Reshaping a nanobody's interface with profilin-1

The target is profilin-1 from Caenorhabditis elegans: MSGWNAYIDTMTAAAPSIKRCAIVGAADGSVWARTEADNVFKASEEELKTFVALFNDVTQVPAKGADIEGVHYVVPRTEESLIFGKKENTGFFAVKTKSAVLIAVYEGPNEVAAQVRKAVESMQTYLNNAGY

The starting binder is a nanobody: QVQLQESGGGLVQPGGSLRLSCAASGFTFSDYWMYWVRQAPEKGLEWVSTISSSGSTIYYKDSVKGRFTVSRDNAKNTLYLQMNSLKPEDAAQYYCATDAPSGEPDYYWYDYRGQGTQVTVSS

Predicted structure:
């Protein structure tokens, strides 16, 4: 399926405060799609491999936080398929599907965080139902 | 009216102990995850600890793990932080906090907090 970029467009349209996002393989962090051009999602292959492995045991994440695009985020709690982090006026939400991890990096006050979470969780549900 | 009131701060020598309390009212305390955060002068808020609504899930920042113990008493609507082996780097204003007990959905940010209680660690 060549349409992975359409899912990036859907998430960014649903929550305009998303500055960068990506869909990566849950097993190895390989990039299936990401924001490009002026808003390139710039996480390294090694960082993404480390990041997706956090979903193997999300209870270990809050102690050390998480890194995305070379930025360290505080992770005050997690849920089974959700990791979110905050640094100053920015944050991320990451959710796991059967085969992928969706990552959205946003800027803005807490009022926009709920919309970002809703956008990524809606896509999580859609991809899970489609078998991904 | 949602209210969080911290108490128990004070002056202690390095290696000492303090027990902080947070009295909560105006919301169903037992439904909410609670947090301890702290702020040193001219620094941003620093997350310290998380405890789930039932108390069954607990997280600590790495630098306090093994020295601090968070607990809650849902019957008394009270959150606690036992701080042992205190270091000068632990000196800060300590706040208890929760996610969005106001009308806005903010399930994962510790924006709502009390006025805080001061912990000073000096020789």
């Amino acid at each position: 399926m060549s349409g992975w970029n359409a899912y990036i467009d859907t998430m960014t349209a649903a929550a305009p405060s998303i500055k960068r996002c990506a869909i990566v393989g849950a097993a190895d962090g390989s990039v299936w799609a990401r924001t490009e051009a002026d808003n390139v999602f710039k996480a390294s292959e090694e960082e993404l491999k480390t990041f997706v492995a956090l979903f193997n045991d999300v209870t270990q994440v809050p102690a050390k936080g998480a890194d995305i695009e070379g930025v360290h985020y505080v992770v005050p709690r997690t849920e089974e398929s959700l990791i979110f982090g905050k640094k100053e006026n920015t944050g991320f939400f990451a959710v796991k599907t059967k085969s992928a991890v969706l990552i959205a990096v946003y800027e803005g006050p807490n009022e926009v965080a709920a919309q970002v979470r809703k956008a990524v969780e809606s896509m999580q549900t859609y991809l899970n139902n489609a078998g991904y | 009216q949602v209210q969080l009131q911290e108490s128990g701060g004070g002056l202690v020598q390095p290696g000492g102990s303090l027990r902080l309390s947070c009295a909560a009212s105006g919301f169903t305390f037992s439904d909410y995850w609670m947090y301890w955060v702290r702020q040193a002068p001219e620094k941003g808020l620093e997350w310290v600890s998380t405890i789930s609504s039932s108390g069954s899930t607990i997280y600590y920042k790495d630098s306090v793990k093994g020295r601090f113990t968070v607990s809650r008493d849902n019957a008394k609507n009270t959150l606690y932080l036992q701080m042992n082996s205190l270091k000068p780097e632990d000196a800060a204003q300590y706040y208890c906090a929760t996610d969005a007990p106001s009308g806005e959905p903010d399930y994962y940010w510790y924006d709502y907090r009390g006025q805080g209680t001061q912990v000073t660690v000096s020789s």

Residues are numbered sequentially along each chain, not by an antibody scheme. All structures and binding outcomes here are computed rather than measured.

The site centres on a target loop carrying Pro76 and Arg77. The binder's Tyr35, Trp47 and Tyr110 surround the proline, and its Thr50 hydrogen bonds to the proline's backbone. Binder Trp33 and Tyr59 lie against the arginine, which forms a salt bridge with binder Asp99. To one side, the binder's framework Asp62 meets target Ala63 and Lys64. In CDR3, the third binding loop, Trp109 covers target residues Phe84 to Lys86, and Asp111 hydrogen bonds to target Asn110.

Making W33Y, T50A and K61A in the binder leaves predicted binding about as it is. In CDR1, Tyr33 rests against target Arg77 as tryptophan did. In CDR2, Ala50 lacks the hydroxyl that bonded to target Pro76, while framework position 61 still only grazes target Ala63. The pose shifts and CDR3 gains contacts with target Asn110 and Glu111, which may offset the lost bond. The starting design remains the running best.

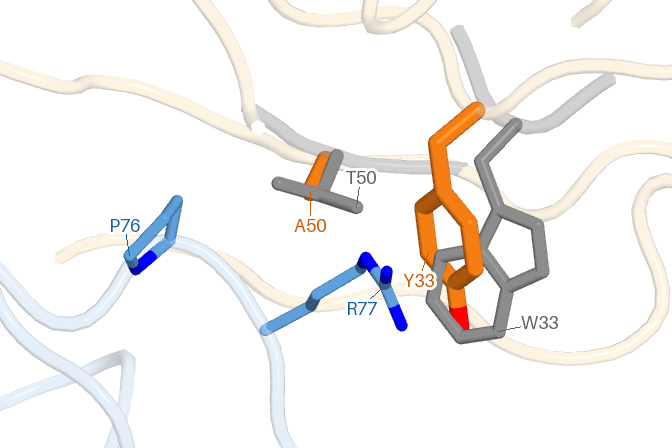
W33Y and T50A beside target Pro76 and Arg77, with old side chains gray, new ones orange and target residues blue. The close-ups each come from a single predicted structure, whose polar contacts are dashed; the description keeps to bonds found in a majority of the models.

Should W33Y and Y107L be made, predicted recognition of the target probably deteriorates. Binder Tyr107 brushed target Arg77 and Arg117, whereas Leu107 finds no lasting partner. Binder Tyr35 gains a hydrogen bond to target Arg77, but binder Asp62 loses its backbone bond to target Ala63 and its salt bridge to Lys64, perhaps the greater cost. The variant is set aside.

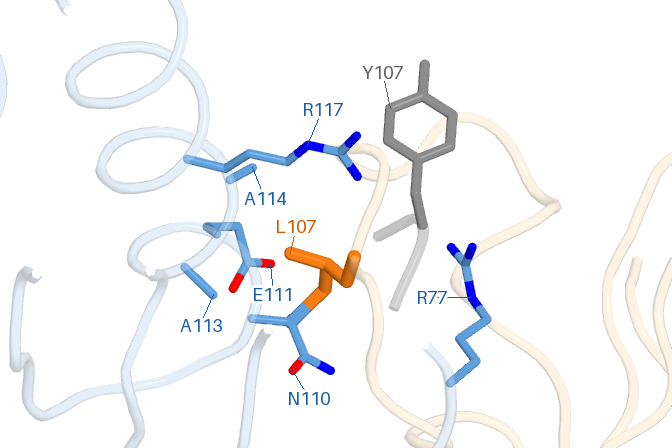
Y107L with nearby target residues, including Arg77, Asn110 and Arg117.

The modelled effect of Y108M and W109E, judged against the running best, is neutral. Binder Met108 reaches target Lys86, where tyrosine had no stable contact, and binder Glu109 trades tryptophan's broad packing for a hydrogen bond to the backbone of target Asn110. As the pose shifts, contacts grow around target Arg77 and thin around Thr59, Pro62 and Ala63. Gains and losses appear to cancel, and neither change is kept.

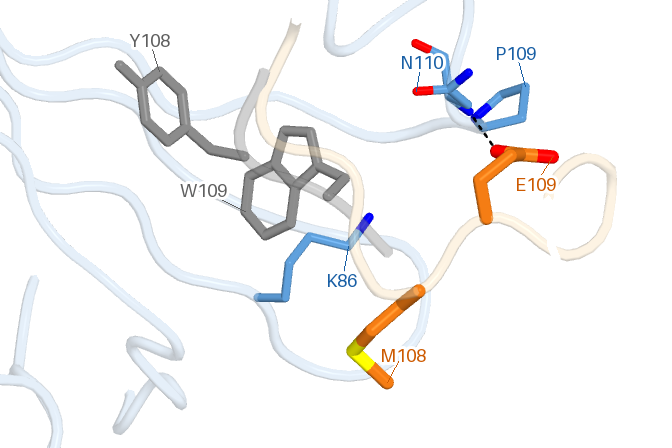
W109E and Y108M near target Lys86, Pro109 and Asn110, with the old binder laid onto the new pose.

Together, W33E, D106T and W109Y greatly weaken predicted binding. Binder Trp33 lay against target Arg77, binder Trp109 covered target Phe84 to Lys86, and binder Asp106 only skimmed target Asn110. The variant cannot be placed reliably, so its new contacts are unknown. Losing two large rings at once may be responsible, but no single change can be blamed, and all are dropped.

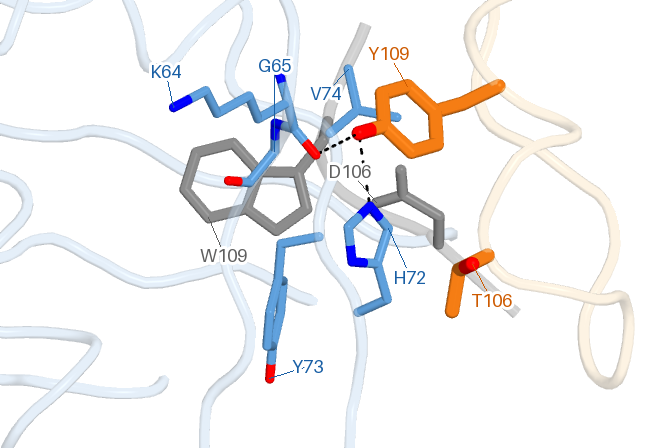
W109Y and D106T with target Lys64, His72, Tyr73 and Val74, the old binder overlaid on the new pose.

Should W33Y, Y107L, W109R and Y110A be made, recognition is expected to improve. The pose shifts, and binder Leu107 now lies against target Pro76, which the shortened Ala110 gives up. Binder Arg109 forms a salt bridge with target Glu111, while binder Tyr33 stays on target Arg77. Elsewhere, binder Tyr35 and Gly103 gain hydrogen bonds to that arginine and binder Glu104 reaches target Phe93, although binder Asp111 releases target Asn110.

W33Y and Y107L did not help as a pair, so the benefit seems to need one or both of the other changes. Perhaps removing binder Tyr110 makes room for the leucine. This variant becomes the running best.

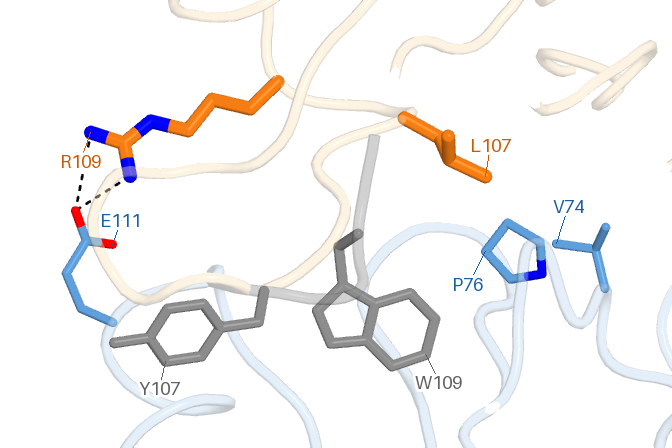
W109R and Y107L with target Val74, Pro76 and Glu111, the old binder overlaid on the new pose.

The effect of Y108W on computed binding is neutral. Binder Tyr108 already lies along target Lys86 and Glu88. Tryptophan keeps both and extends to target Val74, but the larger ring apparently adds little, so tyrosine stays.

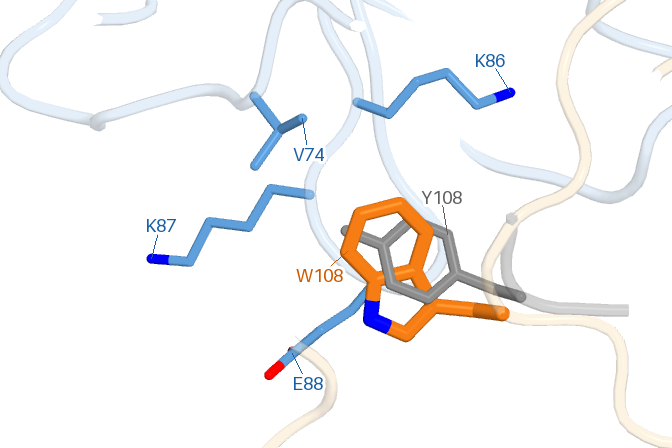
Y108W beside target Val74, Lys86, Lys87 and Glu88.

E104I in the binder strengthens predicted binding. Glutamate touched target Phe93 and formed a salt bridge with target Arg117. Isoleucine gives up the bridge, keeps Phe93 and adds Ala113 and Ala114 on the target's helix. A phenyl ring and two methyl groups make a nonpolar patch, and covering it with a hydrocarbon side chain plausibly repays the lost charge pair. Although binder Tyr108 slips off target Lys86, the change is carried forward.

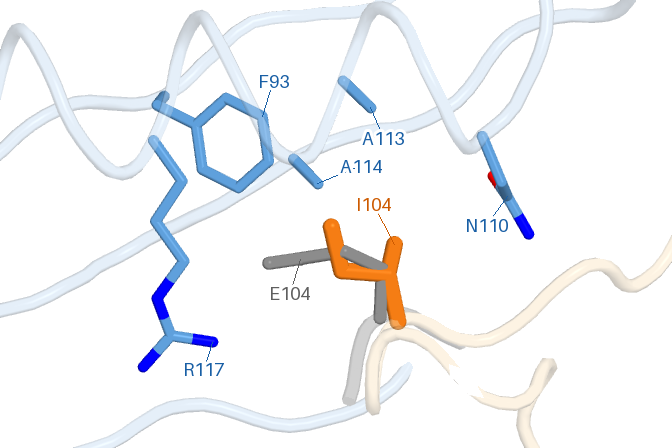
E104I among target Phe93, Asn110, Ala113, Ala114 and Arg117.

Should A97V, I104E and A110V be made, modelled recognition deteriorates sharply. The binder adopts a different pose, in which its Val97 meets target Pro109, where alanine had no partner. Binder Glu104 holds none of isoleucine's contacts, and binder position 110 remains unengaged. Glutamate sat at the interface in an earlier running best, so its return alone is unlikely to explain the displacement. The variant is discarded.

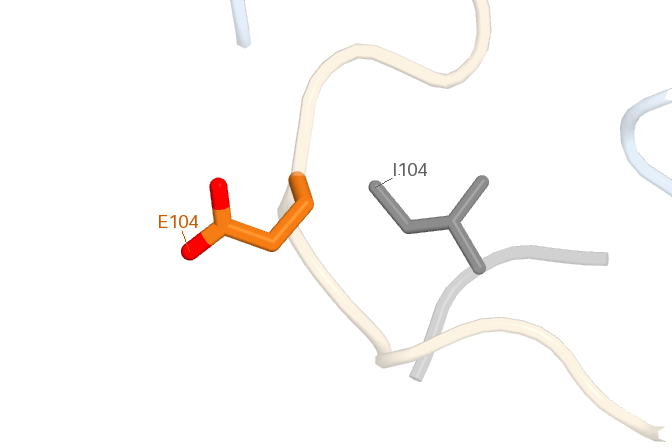
I104E with the old binder laid onto the new pose and no target residue close enough to draw.

The effect of A100T, I104Y and A110V, judged against the running best, is a reduction in predicted binding. Binder Tyr104 keeps target Phe93 and Ala114, loses Ala113, and adds hydrogen bonds to Asn110 and Arg117. Binder Thr100 loses alanine's contact with target Asn110, and binder Val110 has no steady partner. Binder Tyr35 and Gly103 also lose their hydrogen bonds to target Arg77, suggesting that the bulkier loop makes its new bonds at the expense of central ones. The running best stands.

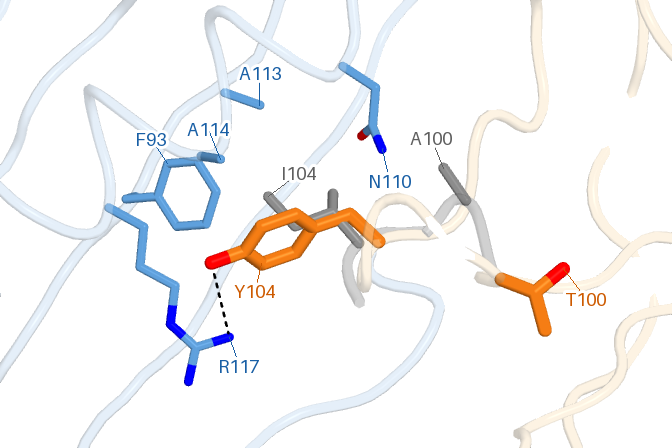
I104Y and A100T with target Phe93, Asn110, Ala113, Ala114 and Arg117.

T98R in the binder leaves computed binding essentially unchanged. Neither side chain engages the target steadily. Nearby, target Asn110 exchanges contacts with binder Ala100 and Asp106 for a backbone hydrogen bond from binder Pro105. The added charge finds no target partner, and the change is not kept.

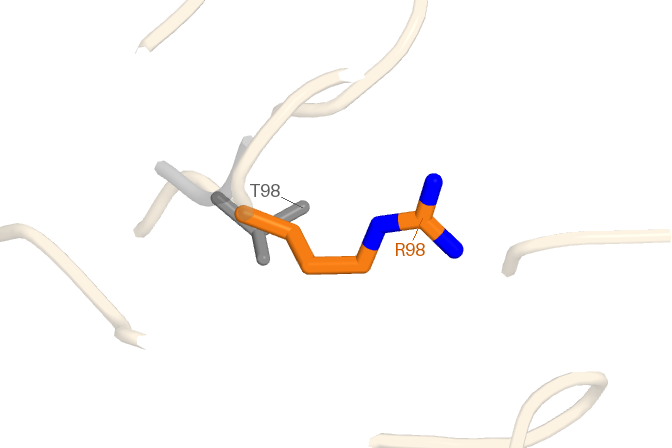
T98R, with no target residue near enough to be shown.

Should A100T be made alone, recognition is predicted to improve. Threonine rests against target Asn110 as alanine did, while binder Asp106 loses some packing there, so the contacts do not explain the gain. The result does suggest that the earlier setback involving A100T came from its companion changes or from the combination. Thr100 joins the running best.

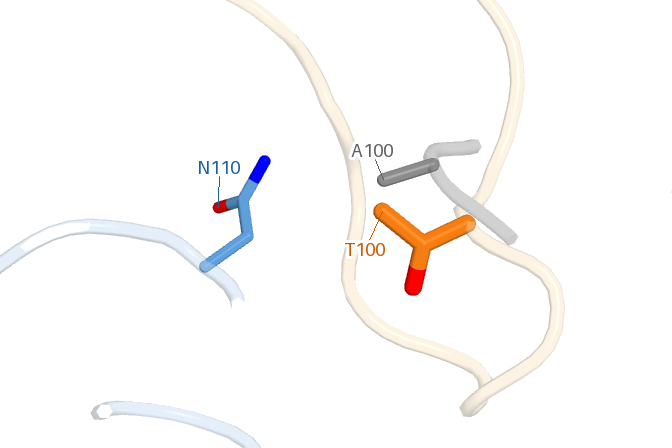
A100T beside target Asn110.

The effect of I104L on modelled binding is a reduction. Leucine still covers target Phe93, Ala113 and Ala114, but meets Asn110 through a backbone hydrogen bond instead of packing. Binder Thr100 leaves that asparagine, and binder Tyr35 and Thr50 lose their packing against target Pro76. Since leucine and isoleucine are isomers, branching rather than size probably accounts for the difference. Isoleucine is retained.

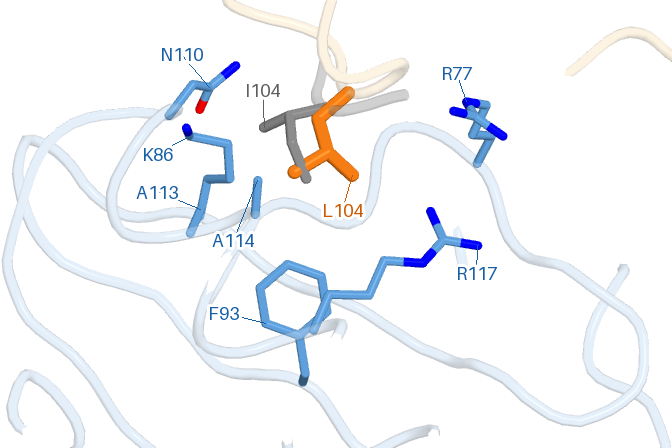
I104L among target residues including Phe93, Asn110, Ala113 and Ala114.

Making S102E, I104E and A110V in the binder leaves predicted binding about the same. Binder Glu102 settles against target Ala114, which serine only grazed, and binder Val110 stays unengaged. This time binder Glu104 preserves isoleucine's packing partners and adds a salt bridge to target Lys86. Glutamate thus seems tolerable when its surroundings let it cover the same patch, although the separate contributions are unresolved. The running best is unchanged.

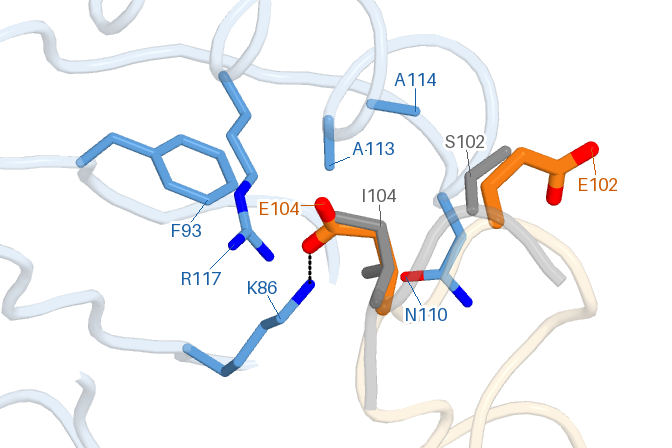
I104E and S102E with target residues including Lys86, Phe93 and Ala114.

Should Y59T be made, recognition is expected to deteriorate. In CDR2, Tyr59 spans target Thr59, Pro62 and Arg77, whereas the shorter threonine reaches only Pro62. Other losses include the salt bridge from binder Asp62 to target Lys64 and the backbone bond from binder Pro105 to target Lys86. The ring may therefore help seat the whole binder, and it stays.

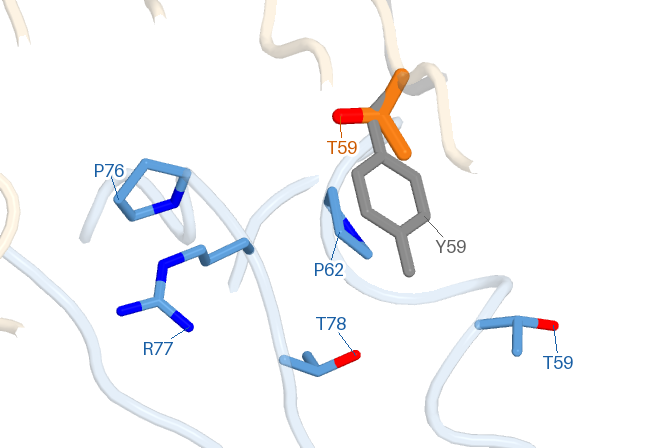
Y59T beside target Thr59, Pro62, Pro76, Arg77 and Thr78.

The best design overall carries W33Y, A100T, E104I, Y107L, W109R and Y110A, and is predicted to bind far better than the starting nanobody.

Its sequence is: QVQLQESGGGLVQPGGSLRLSCAASGFTFSDYYMYWVRQAPEKGLEWVSTISSSGSTIYYKDSVKGRFTVSRDNAKNTLYLQMNSLKPEDAAQYYCATDTPSGIPDLYRADYRGQGTQVTVSS

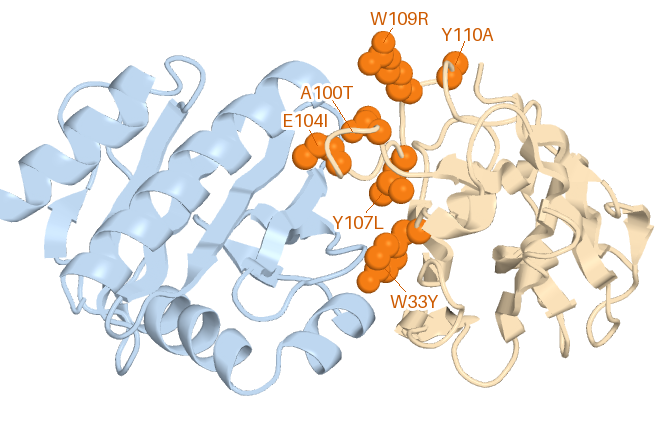
The final complex, with the target pale blue, the binder pale orange and side chains that differ from the start as orange spheres.

The predictions favor a binder that encloses target Pro76 and Arg77, using aromatic side chains at binder positions 33, 35, 47 and 59, leucine at 107, and Asp99 to pair with the arginine. Around this centre, they favor complementary charges, with binder Asp62 facing target Lys64 and binder Arg109 facing target Glu111. The binder's Tyr33, Leu107, Arg109 and small Ala110 are supported only as a set.

On the patch formed by target Phe93, Ala113 and Ala114, isoleucine is the best-supported choice for binder position 104, with glutamate matching it in just one combination. Threonine is favored at binder position 100, while larger side chains at 98 and 108 bring no computed gain. The predictions argue against shortening Tyr59 to threonine or putting leucine at 104. They also disfavor the combinations that put tyrosine at 104, valine at 97 or glutamate at 33, which respectively cost bonds to target Arg77, move the binder, or leave its placement uncertain.